Researcher: The target is a heavy-metal-associated domain family protein from the Chlorobium/Pelodictyon group.

Target sequence: MKQDVRVEGMTCGGCERSVKEALMELEGVLSAEASFLENVVRVDYDPDMISIRAIMSVIVELGFRVVP

Starting nanobody, numbered sequentially along the chain: QVQLVESGGGLVQAGDSLRLSCAASGRTDSIFAIAWFRQAPGKEREFVAAIFWILGGEYYADSVRGRFTISKDNAKNTVNLRMNSLKSEDTAIYYCAAALRGSSIRLRPPESYNYWGQGTQVTVSS

The predicted pose of the binder on its target:
Amino acid sequence: MKQDVRVEGMTCGGCERSVKEALMELEGVLSAEASFLENVVRVDYDPDMISIRAIMSVIVELGFRVVP
Amino acid sequence: QVQLVESGGGLVQAGDSLRLSCAASGRTDSIFAIAWFRQAPGKEREFVAAIFWILGGEYYADSVRGRFTISKDNAKNTVNLRMNSLKSEDTAIYYCAAALRGSSIRLRPPESYNYWGQGTQVTVSS
């Protein structure tokens, strides 16, 4: 299942790598890419293993803001 | 400090269902996630499922996907694990654990969790 999550507060490539690494540690996440220029995190995930709210919670704990 | 108390373990037959509860008390406003781990004899403690405290959201190990459901009762500060279609390989001591905000973002390693319950035994006979 593919979804874009709008995310603010990422300011550099280091932020993008931190988001990708954290999300890829989650077994149900098949791929993750973050763009600080587009303010988006793009995820492909198995909804039977992980919910989008769990993905959002990880992004928020890293210090970034998820925008509706 | 956070205190966690598990309940609901027992002896059941393969194919049965069982519900575990984890009651959280103390500084529950500091919790990032509550997870269930399990440890079978001679094995390392393994991640089962987690639920995020504020936004909600469920995360499951592949071994339990589609069979287990984690949920949170916000009124009681209780996290429940409903285990359906139990198999003999689900036999273990089940532990509830809390990860605090600001500690670690990684949910699968037991080392990411700051507080642990004492565990409840689940035994599945065939």

Modeller: Nothing here is measured; every structure and every effect on binding is a computed prediction.

Researcher: The first step is R101K, in the binder's CDR3. Does it lose or gain affinity relative to the starting design?

Modeller: Neither, as predicted. Arg101 only grazes the target's Glu61, and lysine does the same while keeping the positive charge. Elsewhere, the binder's Glu58 gains a hydrogen bond to the target's Ser51, to no evident benefit. The starting design remains the parent sequence.

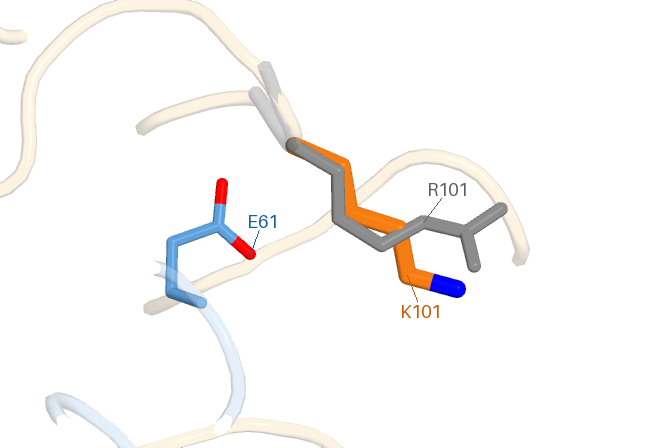
R101K beside the target's Glu61, with the old side chain gray, the new one orange and target residues blue. Dashes in these pictures mark polar contacts in a single prediction; the text follows the consensus of the predictions, so the two can differ.

Researcher: By your best estimate, does I105L, also in CDR3, strengthen, weaken or preserve binding?

Modeller: It strengthens it, by this estimate. Ile105 rests against the target's Ala22, whereas leucine lies against its Glu61 and Leu62. Branching farther from the backbone may suit that helical surface better. The binder's Asp62 also no longer sits close to the like charge of the target's Glu27, which could help. I105L joins the parent sequence.

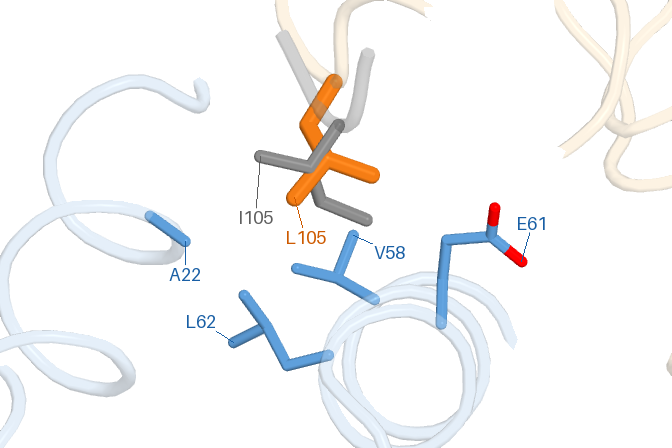
I105L with the target's Ala22, Val58, Glu61 and Leu62.

Researcher: With Y59H in CDR2, would you call the result a stronger or weaker binder?

Modeller: Weaker, in the prediction. Tyr59 covers the target's loop residues Leu26, Glu27 and Ile50 and hydrogen-bonds to the Glu27 backbone. Histidine keeps all of this, though the binder's Asp62 loses touch with the target's Met49. The smaller, more polar ring probably covers the patch less well, so tyrosine stays.

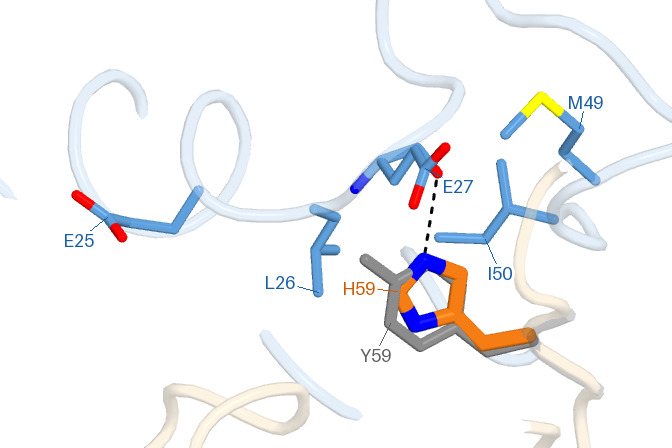
Y59H with the target's Leu26, Glu27 and Ile50.

Researcher: Rate L55M, another CDR2 mutation, for its effect on binding.

Modeller: Most likely harmful, as modelled. Leu55 sits against the target's Met56 and Ser57, with a backbone hydrogen bond to Arg53. Methionine preserves these contacts and also reaches Val60, so contacts alone don't explain the loss. Perhaps the compact leucine fits this helix better than a flexible chain. We keep it.

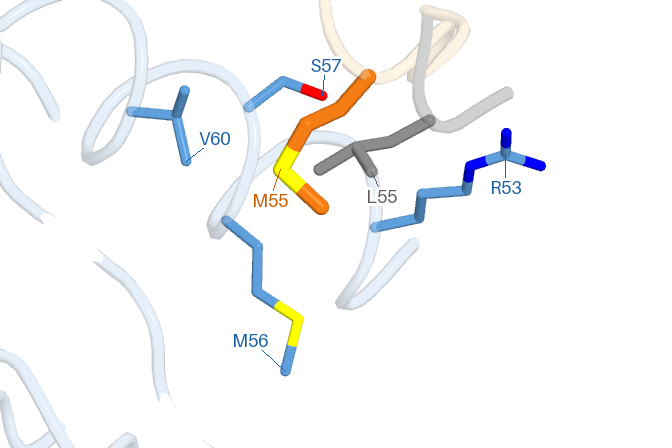
L55M with the target's Arg53, Met56, Ser57 and Val60.

Researcher: I only have budget for variants that improve binding. Does G102L in CDR3 qualify?

Modeller: It doesn't; predicted binding goes down. Gly102 hydrogen-bonds through its backbone to the target's Glu61, and leucine makes the same bond and adds nothing. A greasy side chain with no partner may be poorly placed beside that carboxylate. The parent sequence is unchanged.

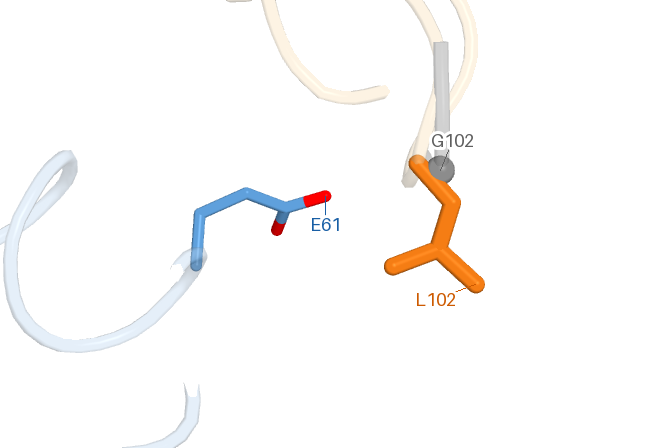
G102L beside the target's Glu61.

Researcher: Does G57F, in CDR2, lose or gain affinity against the parent sequence?

Modeller: It is predicted to lose a great deal. Gly57 lightly brushes the target's Ser51, Arg53 and Ala54, and with phenylalanine there is no reliable placement of the binder. I infer that the backbone passes too close to the target to admit a ring, or needs glycine's flexibility. Glycine stays.

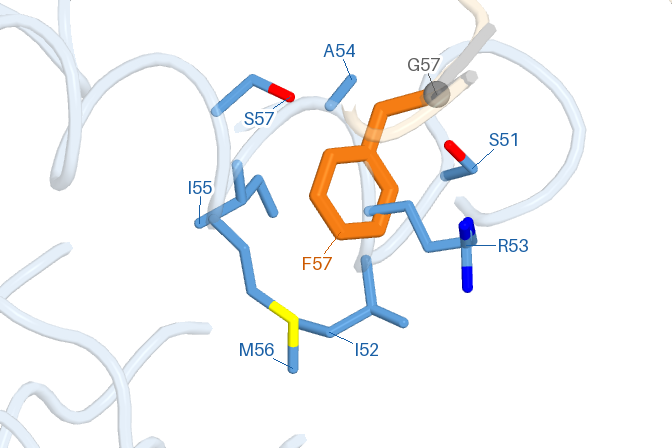
G57F laid onto the parent's pose, with the target's Ser51 through Ser57.

Researcher: Back at the binder's Tyr59, does Y59L strengthen, weaken or preserve binding?

Modeller: It weakens it, by this estimate. Leucine keeps only the contact with the target's Ile50, giving up Leu26, Glu27 and the hydrogen bond. The binder's Glu58 and Tyr60 also lose their backbone pairing with the target's Ser51 and Met49. Its Ile54 and Leu55 pick up the target's Val60, and Gly57 bonds to Ser57, but this apparent shift doesn't compensate. Hydrophobicity alone seems insufficient, and tyrosine is retained.

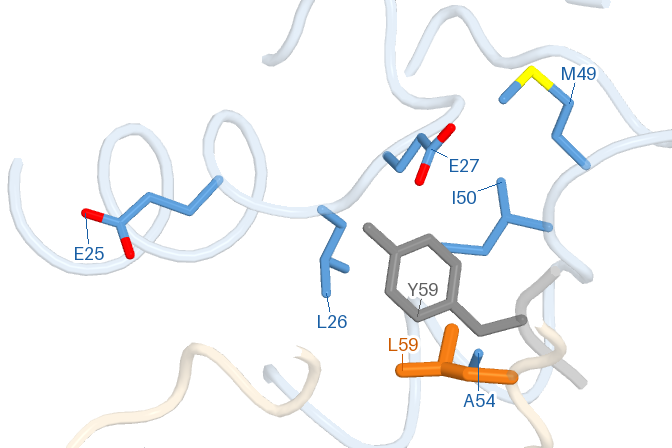
Y59L with the target's Leu26, Glu27, Met49 and Ile50.

Researcher: The next step is E58D/G102R, in CDR2 and CDR3. Is that a stronger or weaker binder?

Modeller: Stronger, as computed. Asp58 keeps the backbone hydrogen bonds that Glu58 makes with the target's Ser51 and adds one from its shorter side chain. Arg102 keeps glycine's backbone bond to the target's Glu61. Its positive charge could suit that acidic neighbor better than leucine does, though no salt bridge appears. Neither mutation is tested alone, so I can't divide the credit. Both enter the parent sequence.

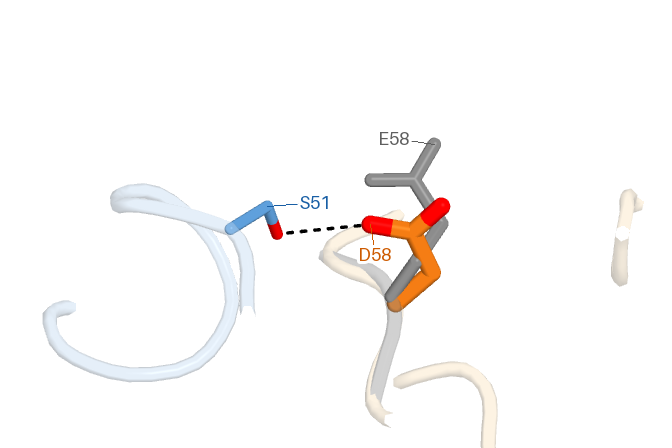
E58D, one of the two mutations, beside the target's Ser51.

Researcher: How do you rate D58K, at that same CDR2 position?

Modeller: Very harmful, going by the prediction. Asp58 holds the target's Ser51 through both backbone and side chain, while the lysine variant finds no dependable binding pose. Lysine reverses the charge and cannot accept a hydrogen bond as a carboxylate does, which may unsettle the pairing. Aspartate stays.

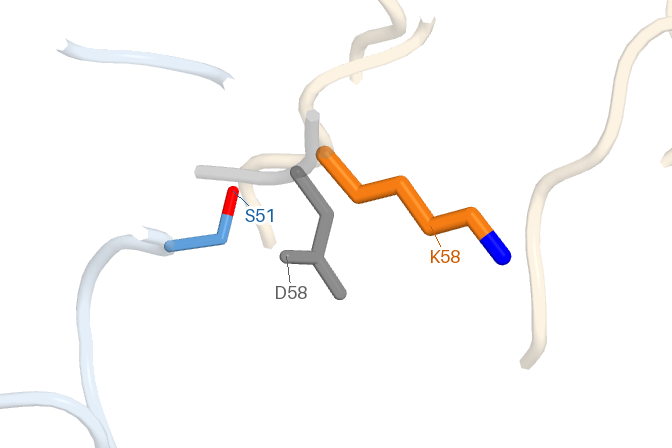
D58K beside the target's Ser51.

Researcher: Does L55E, in CDR2, qualify as an improvement?

Modeller: It doesn't; predicted binding falls sharply. Leu55 lies against the target's Met56 and Ser57, but with glutamate the complex no longer takes a well-defined shape. Burying a charge against that helix is probably costly. Since methionine also falls short, the site seems to prefer a compact hydrophobic group, and leucine remains.

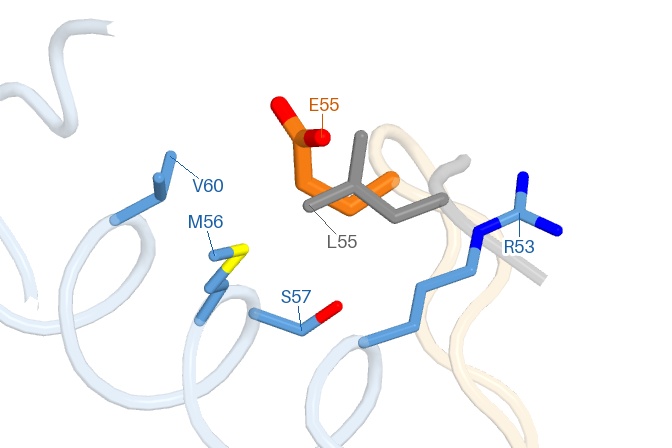
L55E with the target's Arg53, Met56, Ser57 and Val60.

Researcher: Does P109S in CDR3 lose or gain affinity?

Modeller: It gains predicted affinity. Neither proline nor serine makes lasting contact with the target. However, the neighboring Arg108 now packs against the target's Glu27, and Phe32 in CDR1 against its Ser57. Releasing proline's backbone constraint may let the loop settle more comfortably. P109S is carried forward.

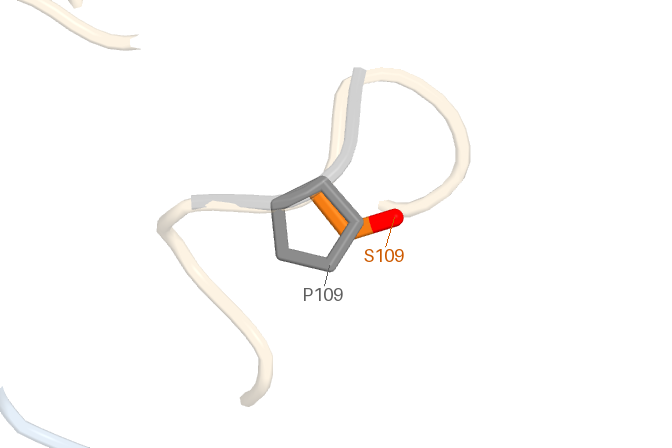
P109S, with no target residue close enough to be drawn.

Researcher: What is your estimate for N114D, near the end of CDR3?

Modeller: It weakens binding greatly, by this estimate. Neither side chain engages the target, yet the binder's Phe32 loses the target's Ser57, and Arg108 loses its hydrogen bond to the Glu25 backbone. The added negative charge might disturb the loop or be repelled by this acidic target, but the cause is unclear. We keep asparagine.

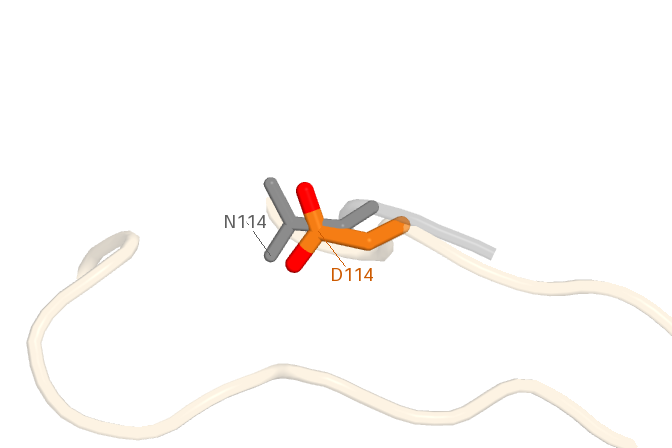
N114D, with no target residue within drawing range.

Researcher: Would R108Y in CDR3 make a stronger or weaker binder?

Modeller: Much weaker, as modelled. Arg108 hydrogen-bonds to the backbone of the target's Glu25, lies along Glu27 and forms a salt bridge with it. Tyrosine manages only a hydrogen bond to Glu25. These two glutamates appear to call for a long, positively charged partner, so arginine stays.

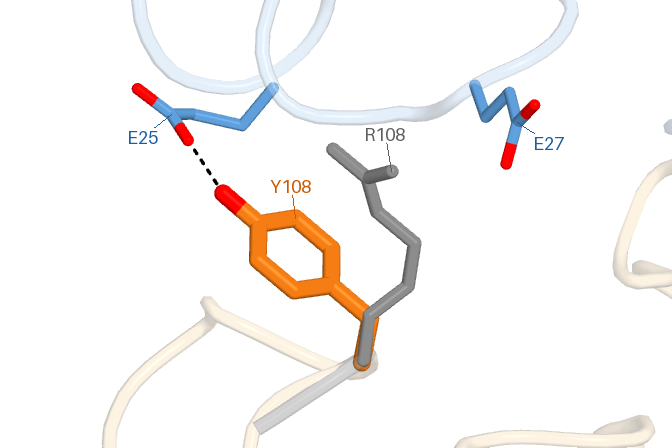
R108Y with the target's Glu25 and Glu27.

Researcher: Rate F52L, in CDR2.

Modeller: It is expected to be severely harmful. Phe52 spans Ala54, Ser57 and Val58 on the target's helix, and with leucine the binder cannot be positioned with confidence. The broad, flat ring probably fills space over the small Ala54 that leucine leaves empty. The parent sequence keeps phenylalanine.

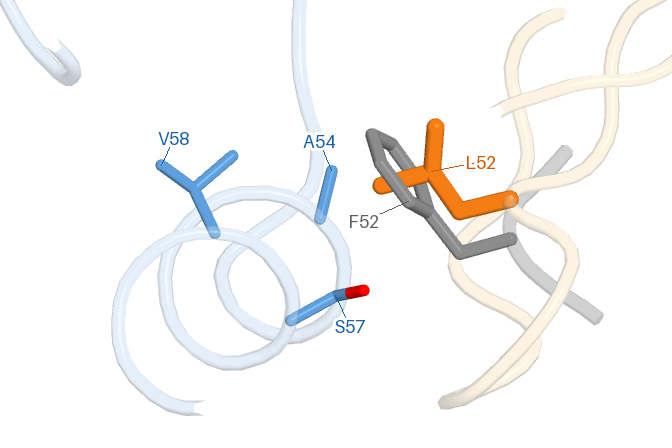
F52L with the target's Ala54, Ser57 and Val58.

Researcher: Would A99L, at the start of CDR3, earn a place in my budget?

Modeller: It would; predicted binding goes up. Neither alanine nor leucine touches the target consistently, but the binder's Leu105 gains contact with the target's Val58. The larger side chain may support CDR3 from within and so help position Leu105. A99L joins the parent sequence.

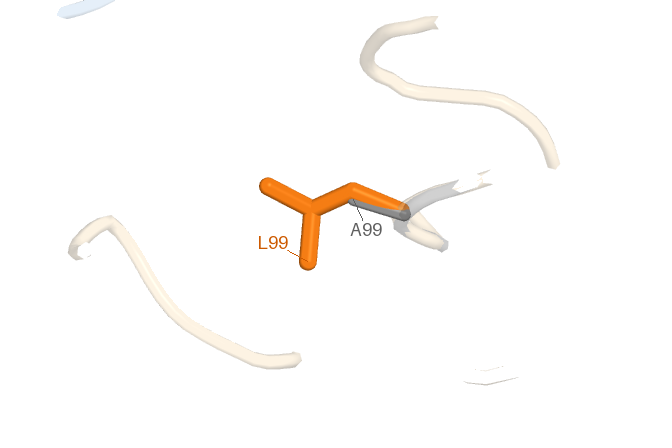
A99L, with no target residue near enough to be shown.

Researcher: Does R106A, in CDR3, lose or gain affinity?

Modeller: Neither; predicted affinity is about the same. Arg106 forms a salt bridge with the target's Glu25 in the starting design, but it has no persistent contact in the parent sequence, and neither does alanine. That probably leaves little to lose. With no gain either, arginine is retained.

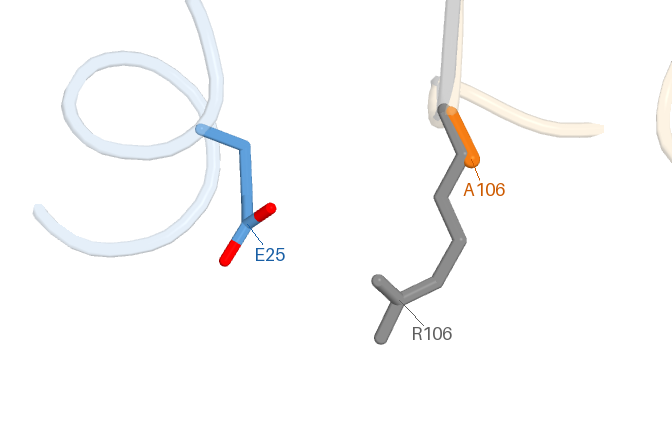
R106A near the target's Glu25.

Researcher: Does Y59N, in CDR2, strengthen, weaken or preserve binding?

Modeller: It weakens it sharply, by this estimate. Asparagine keeps tyrosine's contacts with the target's Leu26 and Glu27, including the hydrogen bond, but misses Ile50. The binder's Asp58 loses its backbone pairing with Ser51, Phe52 leaves Ala54, and Phe32 leaves Ser57. New contacts from the binder's Phe52, Trp53 and Ile54 to the target's Glu61 don't make up for this. Alongside histidine and leucine, this suggests the site needs tyrosine's large ring and polar tip together, so it stays.

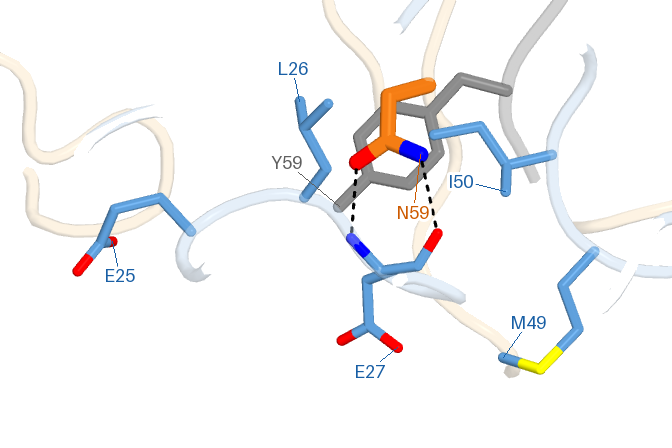
Y59N with the target's Leu26, Glu27 and Ile50.

Researcher: Which design comes out best overall?

Modeller: The one carrying E58D/A99L/G102R/I105L/P109S. It is predicted to bind far better than the starting design, with a confidently modelled interface.

Its sequence is: QVQLVESGGGLVQAGDSLRLSCAASGRTDSIFAIAWFRQAPGKEREFVAAIFWILGGDYYADSVRGRFTISKDNAKNTVNLRMNSLKSEDTAIYYCAALLRRSSLRLRSPESYNYWGQGTQVTVSS

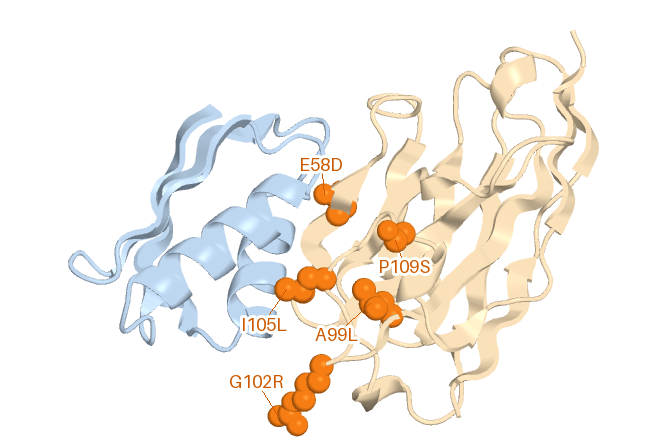
The whole final complex, with the target pale blue, the binder pale orange and the side chains that differ from the start as orange spheres.

Researcher: What does this target want from a binder?

Modeller: The predictions favor close-fitting hydrophobic groups on the target's helix from Ala54 to Leu62. That means the binder's aromatic Phe52 over Ala54, Ser57 and Val58, Leu55 against Met56 and Ser57, and Leu105 against Val58, Glu61 and Leu62. Phe32 adds contact there, though it is never varied.

On the target's loops, they favor Tyr59 across Leu26, Glu27 and Ile50, with positively charged Arg108 beside Glu25 and Glu27. The binder's Asp58 and Tyr60 pair backbone to backbone with the target's Ser51 and Met49, and its framework Arg65, also never varied, forms salt bridges with Asp46 and Asp48. Asp58 and Arg102 are supported only as a pair. Away from the interface, Leu99 and Ser109 are favored, probably for how they shape CDR3, while positions 101 and 106 tolerate the substitutions tried.

The predictions argue against bulk at the binder's position 57, smaller replacements for Phe52 or Tyr59, and loss of the arginine at 108. They also disfavor methionine or glutamate at 55, lysine at 58, leucine at 102 and aspartate at 114.